# Reshaping a minibinder against a bacterial DUF3795 protein

The target was a bacterial DUF3795 domain-containing protein.

Target sequence: MQPVLSRCGYRCDLCLAYKPNVEKTPANQQILSDGWFKYFGFRIEAANIVCDGCMGDHLKLIDLACPVRPCVIEKGLQTCAACDEYVCEKLKERMVIFEEVKQRMRNDIPEDDYYYLIQPYENKRRLNYYKLTGEIIK

Starting minibinder: MRLTFDQFLAKFIRAVGSSPKDRRTARTLFDAVKNVYPSEDGKTVDFEGQAEFDALMAKVKANLAKLAQ

Folding the sequences together gives this model.
Amino acid sequence: MQPVLSRCGYRCDLCLAYKPNVEKTPANQQILSDGWFKYFGFRIEAANIVCDGCMGDHLKLIDLACPVRPCVIEKGLQTCAACDEYVCEKLKERMVIFEEVKQRMRNDIPEDDYYYLIQPYENKRRLNYYKLTGEIIK
Amino acid sequence: MRLTFDQFLAKFIRAVGSSPKDRRTARTLFDAVKNVYPSEDGKTVDFEGQAEFDALMAKVKANLAKLAQ
């Protein structure tokens, strides 16, 4: 699968909710339902966890209240990396930084939890790297 | 080749430039690549060698030149 960098810098191709990933391993829906509640404090029932990714038009998305996607589209940009106001308050509302998650949990994060629940959403480092190199990193 | 930020910056300046903007770019890049060139201490970046570092610098220079057009 080709890397998919979303408008806010999530890696949709790594996200277990991404429709191709759900179709490959449906059990992952329950991992996300429990894991999102554990690490981010929100719950979506596993059966409803499917997402087309944010780079298309009129798609099924997990985050229906995202302020980033409509803003980026309105400005005619592919991602926040190209925005003059880069790291604005809208983007900050959707940022995931691994060190901050570790501090909030006050515990080591299991390796599988990192890969399934944190890594796909580490957008600041990916947007920064993309902004400077034109490449998408893992 | 394990680099602190100060060591990374010194190499970055030689490869890319030393303006205030270049130095801010070096900080941003250093922080962004910790997952690409990880180290166990979380404070340094660990390149396999000079060639890997040089390749990263070449990517940055090419992309920044493209954006300046």

All structures and outcomes here came from computation, not from laboratory measurement.

## Helices 2 and 3 and the loop between them

The first mutant put isoleucine in place of Thr25, a residue of binder helix 2 that rested against the target's Leu132. The predicted outcome was no real change in binding. Isoleucine met the same leucine and found no new partner, while binder Ala32 lost touch with target Arg125. The starting sequence remained the working design.

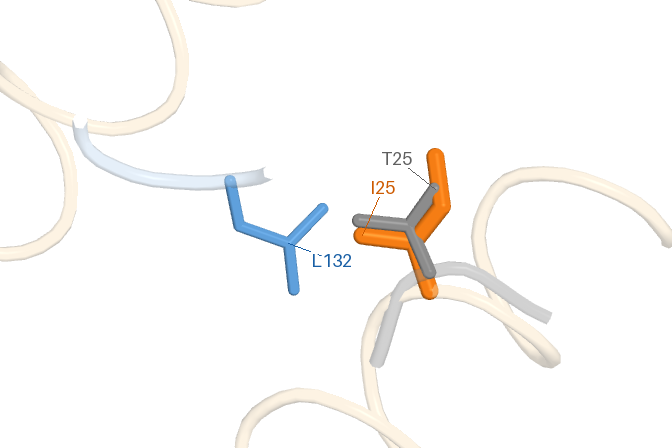
Isoleucine (orange) in place of Thr25 (gray), beside target Leu132 (blue). Dashes in these pictures mark polar contacts in a single prediction; a bond that most other predictions lack is treated as absent in the text.

Next came phenylalanine in place of Val60 and leucine in place of Asn63, both on helix 3. Val60 grazed the target's Leu132 and Thr133; Asn63 lay against both and hydrogen-bonded to the target backbone at Lys131 and Leu132. The pair was predicted to reduce affinity. No reliable bound structure emerged, though leucine's inability to make those bonds or phenylalanine's bulk could have been responsible.

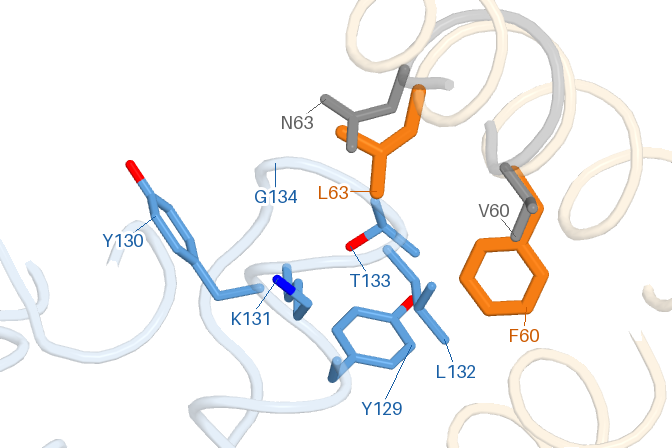
Leucine in place of Asn63 and phenylalanine in place of Val60, overlaid on the earlier pose beside target Tyr129 through Gly134.

With tryptophan in place of Val33, which touched the target's Tyr129 from helix 2, binding was likely to be poorer. The mutant could not be placed with confidence. Perhaps the large ring did not fit where valine had.

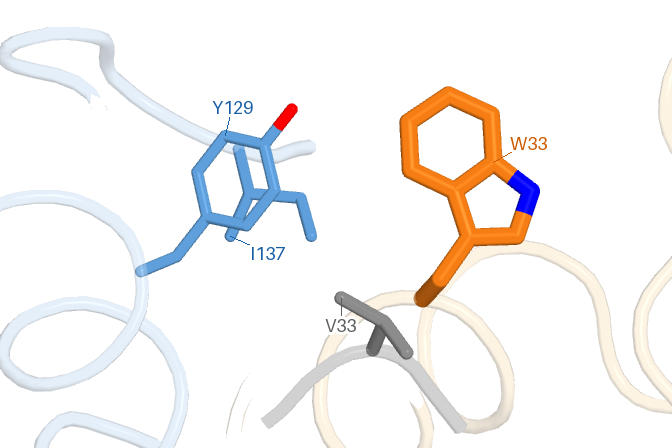
Tryptophan in place of Val33, with target Tyr129 and Ile137.

The binder then received tyrosine in place of both Asn35 and Leu56. In the loop, Asn35 hydrogen-bonded to target Tyr114 and touched Arg125; on helix 3, Leu56 met target Tyr129. What followed was a predicted impairment of binding. The complex was too uncertain to show whether either ring caused crowding.

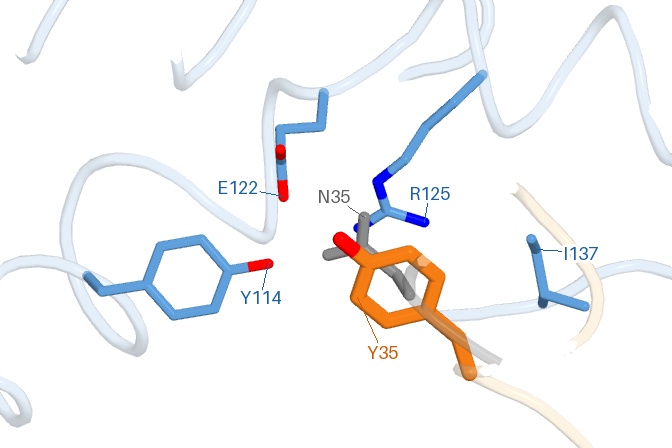
Tyrosine in place of Asn35, with target Tyr114, Glu122, Arg125 and Ile137.

Another mutant combined isoleucine in place of Val36, a loop contact for target Ile137, with aspartate in place of the backbone-bonding Asn63. Its modelled grip was looser, with no dependable pose. Aspartate cannot normally donate a side-chain hydrogen bond to a backbone carbonyl, a plausible cause, although the loop substitution may have contributed.

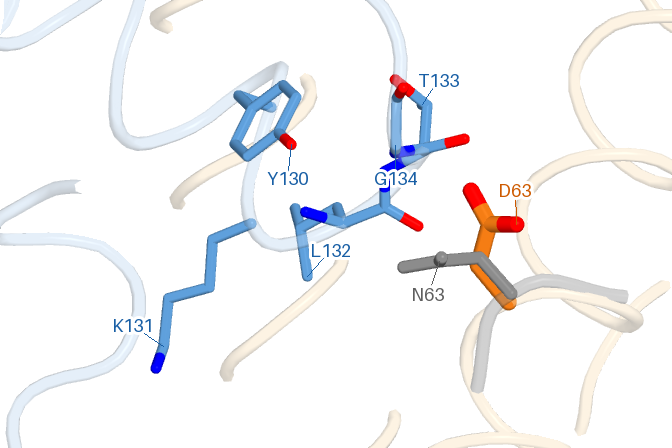
Aspartate in place of Asn63, overlaid on the earlier pose beside target Tyr130 through Gly134.

## Around the target's Leu132 and Tyr129

Lysine in place of Arg14, a helix 1 residue with no stable target contact, accompanied isoleucine in place of Thr25, beside target Leu132. This binder was expected to attach about as firmly as before. Neither position changed partners, and the working design was still the original.

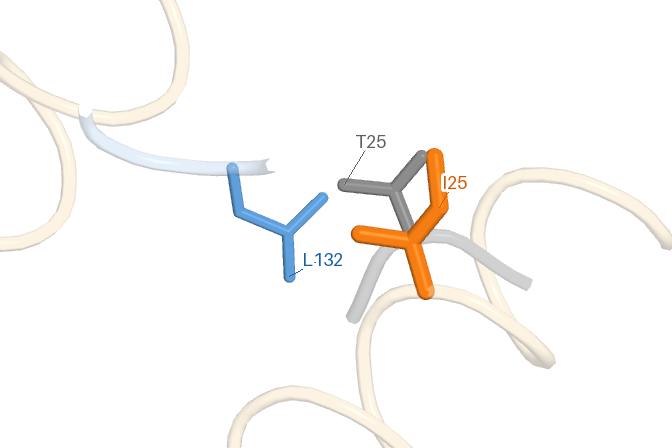
Isoleucine in place of Thr25, next to target Leu132.

Isoleucine in place of Thr28, which touched the target's Asn128 and Leu132 from helix 2, was paired with glutamine in place of Asn63, the backbone contact. The computed outcome was little change in binding. Ile28 touched only Asn128. Gln63 kept the bond to target Lys131 but not to Leu132, suggesting that the latter was dispensable.

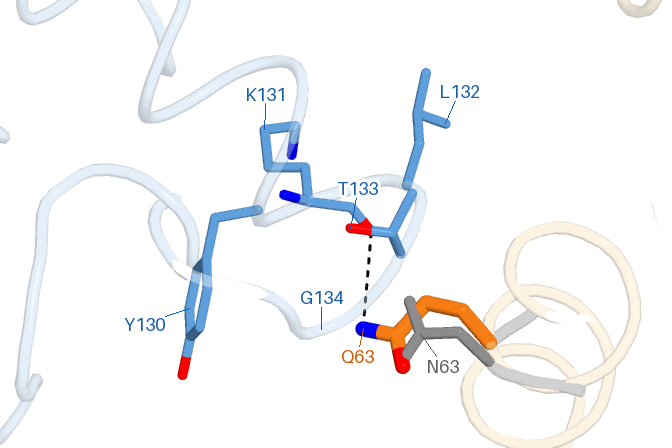
Glutamine in place of Asn63, with target Tyr130 through Gly134.

Histidine in place of Asn63, at that same site beside target Lys131 to Thr133, was predicted to enhance affinity. The ring kept the Lys131 backbone bond and extended its packing to target Gly134, while binder Lys59 gained contact with Thr133. Histidine probably covered the end of the target helix better while still donating a hydrogen bond. This became the working design.

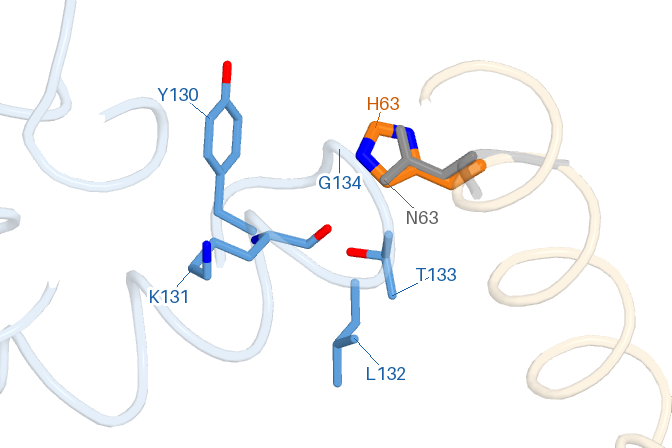
Histidine in place of Asn63, with target Tyr130 through Gly134.

Isoleucine in place of Thr28, the neighbor of target Asn128 and Leu132, was then tried alone. With it, binding was likely to be poorer. The Leu132 contact disappeared again, a possible cost that the accompanying glutamine might have masked earlier. Threonine stayed.

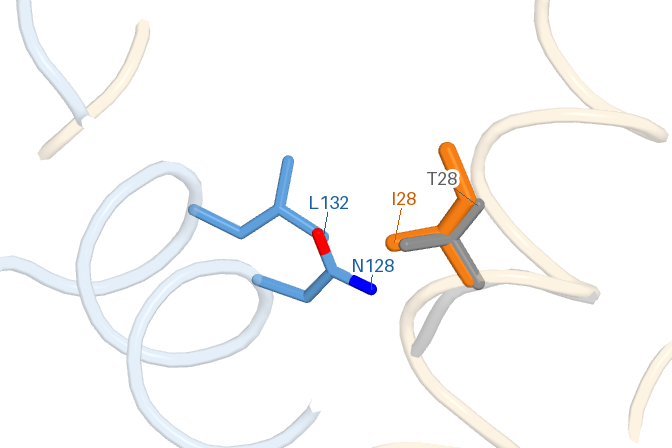
Isoleucine in place of Thr28, with target Asn128 and Leu132.

The binder next took isoleucine in place of Val33, against target Tyr129, and alanine in place of Glu40, a loop residue without a steady partner. No net effect on binding was predicted, and neither was kept. Ile33 still met Tyr129, although binder Ala32 no longer did. The site apparently tolerated modest growth better than tryptophan.

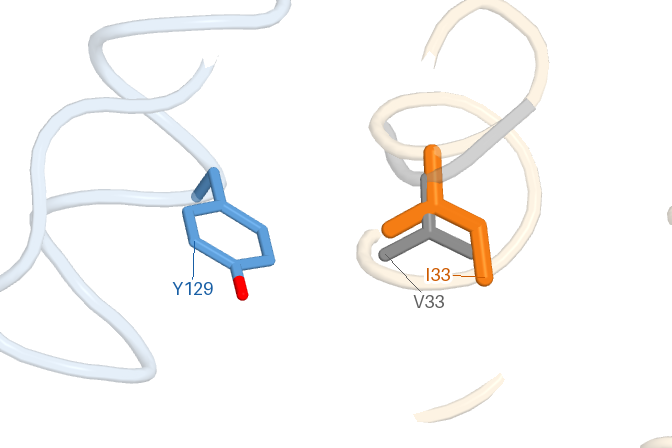
Isoleucine in place of Val33, with target Tyr129.

## The loop and its flanking helices

Asparagine in place of Gly42, a loop residue with no lasting contact, came with arginine in place of His63, which lay along target Lys131 to Gly134. This mutant's predicted grip was far tighter, and it became the working design.

Asn42 hydrogen-bonded to target Glu99, while Arg63 kept the Lys131 bond with less packing. The loop also changed partners: binder Val36 left target Ile137 for Phe98 and Tyr114, binder Tyr37 reached Phe98, and binder Asn35 lost its contacts. That rearrangement may explain the gain, but neither substitution was tested alone.

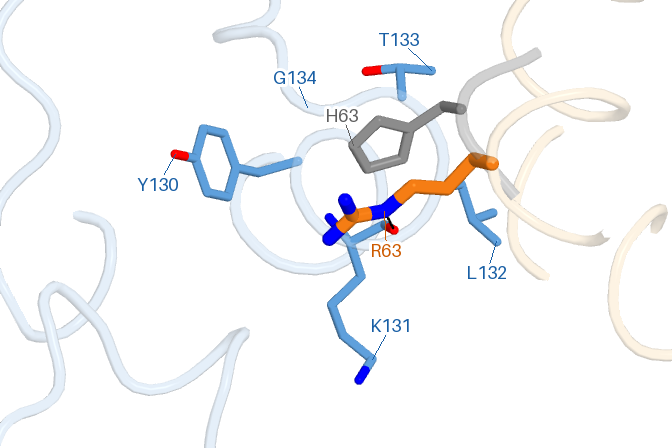
Arginine in place of His63, with target Tyr130 through Gly134.

Isoleucine in place of Thr28, beside target Asn128 and Leu132, returned together with glycine in place of Tyr37. That loop tyrosine had touched the target's Phe98, Glu111 and Tyr114 and bonded to its backbone at Ile109 and Glu111. Carrying both substitutions, the binder was expected to attach more firmly, and both entered the working design.

Gly37 made only glancing contact, and Ile28 again touched only Asn128. However, binder Pro38 settled against target Ile109 and Glu111, and the backbone of binder Ala32 bonded to target Arg125, although Asn42 lost its bond to target Glu99. Glycine may have let the loop sit closer, but its share was not isolated.

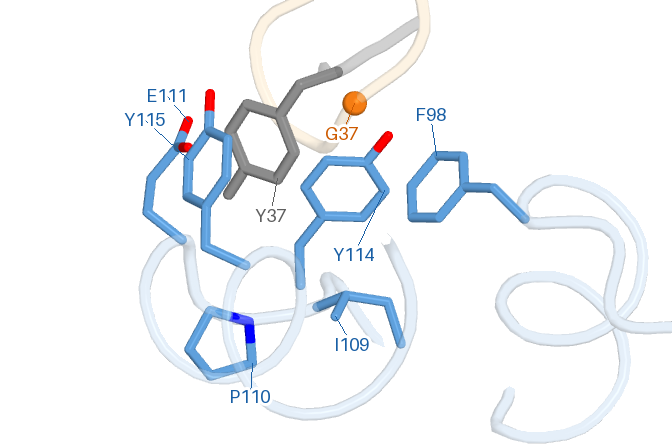
Glycine in place of Tyr37, with target Phe98, Ile109, Glu111 and Tyr114.

Two original residues were then restored: tyrosine in place of Gly37, which brushed target Phe98 and Tyr114, and asparagine in place of Arg63, beside target Lys131 to Thr133. The predicted outcome was a large loss of binding. Asn63 recovered its old bonds, but Tyr37 merely grazed target Tyr129, and binder Ala32 lost target Arg125. The interface seemed to slip toward its starting arrangement.

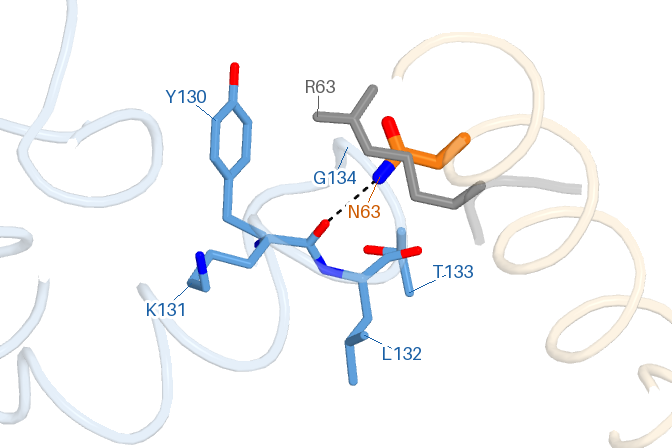
Asparagine in place of Arg63, with target Tyr130 through Gly134.

Glutamate in place of Ile28, against target Asn128, was combined with alanine in place of Leu56, against target Tyr129. Compared with the working design, the pair was predicted to reduce affinity. Glu28 added a salt bridge to target Lys131, but Ala56 no longer reached the tyrosine, and binder Val33 lost target Ile137. Lost hydrophobic packing may have outweighed the new charge pair.

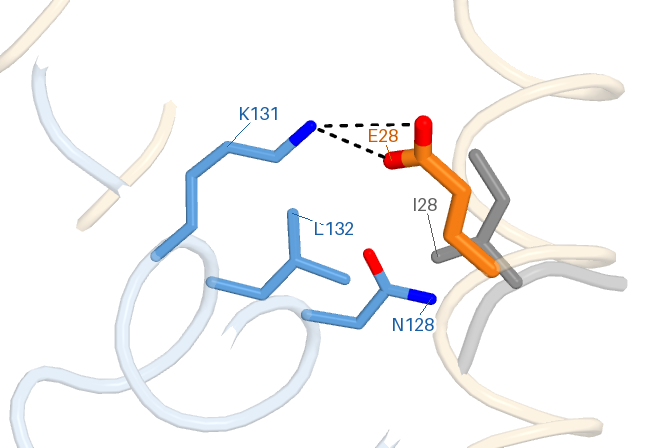
Glutamate in place of Ile28, with target Asn128, Lys131 and Leu132.

On helix 3, glutamate went in place of Gln50, which had no regular target partner, and glutamine in place of Arg63, which bonded to target Lys131. Binding was likely to be comparable, so the working design stood. Gln63 preserved the bond and the packing, suggesting that positive charge was not essential there.

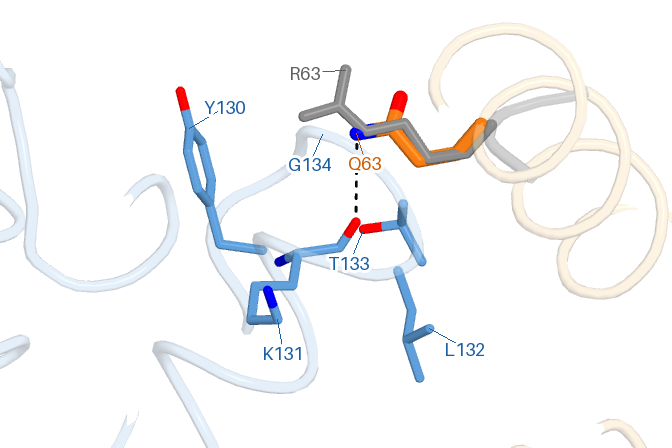
Glutamine in place of Arg63, with target Tyr130 through Gly134.

The binder was also given isoleucine in place of Thr25, against target Leu132, and arginine in place of Gly37, near target Phe98 and Tyr114. A severe impairment of predicted binding followed. Ile25 kept its contact, but Arg37 only skimmed the target. Binder Ala32 lost its bond to target Arg125, Val33 its contact with target Ile137, and Lys34 its salt bridge to target Glu99. Since Ile25 had been neutral earlier, a long side chain disturbing the loop was the likelier cause.

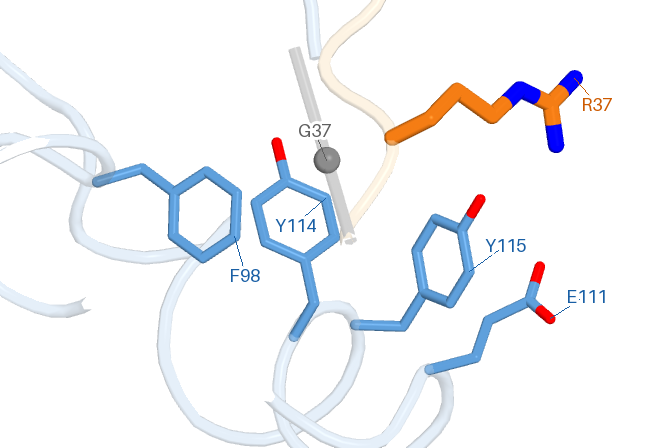
Arginine in place of Gly37, with target Phe98, Glu111, Tyr114 and Tyr115.

## The whole interface

The best design carried isoleucine in place of Thr28, glycine in place of Tyr37, asparagine in place of Gly42 and arginine in place of Asn63. It was predicted to bind far better than the start, with a confidently modelled interface.

Final sequence: MRLTFDQFLAKFIRAVGSSPKDRRTARILFDAVKNVGPSEDNKTVDFEGQAEFDALMAKVKARLAKLAQ

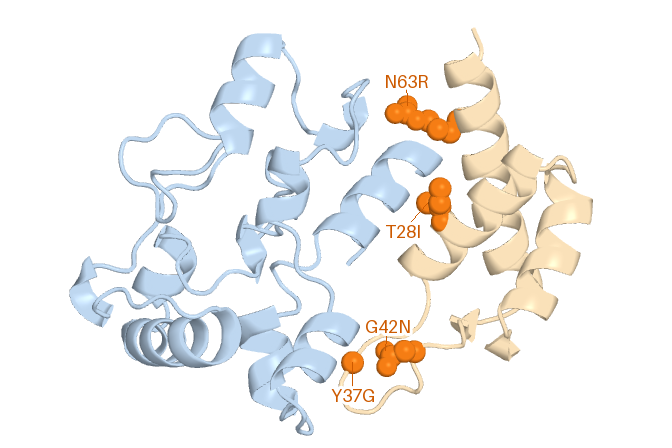
The final complex, with the target pale blue, the binder pale orange and the substituted side chains as orange spheres.

The predictions favored aliphatic side chains at binder positions 29, 33 and 56, gathered around target Tyr129. At position 63 they favored a hydrogen-bond donor for the target's Lys131 backbone, with arginine and glutamine serving similarly. In the loop, they favored glycine at 37 between Val36 and Pro38, which both met target Phe98 and Tyr114. Polar links completed the interface, from binder Ala32 to target Arg125, Lys34 to target Glu99 and Ser39 to target Glu111, with Asn42 also resting against Glu99.

They disfavored tryptophan at 33, and isoleucine at 28 when it was introduced alone. On the less direct evidence of paired substitutions, they also argued against large residues at 37 in the rearranged loop, alanine or tyrosine at 56, and leucine or aspartate at 63.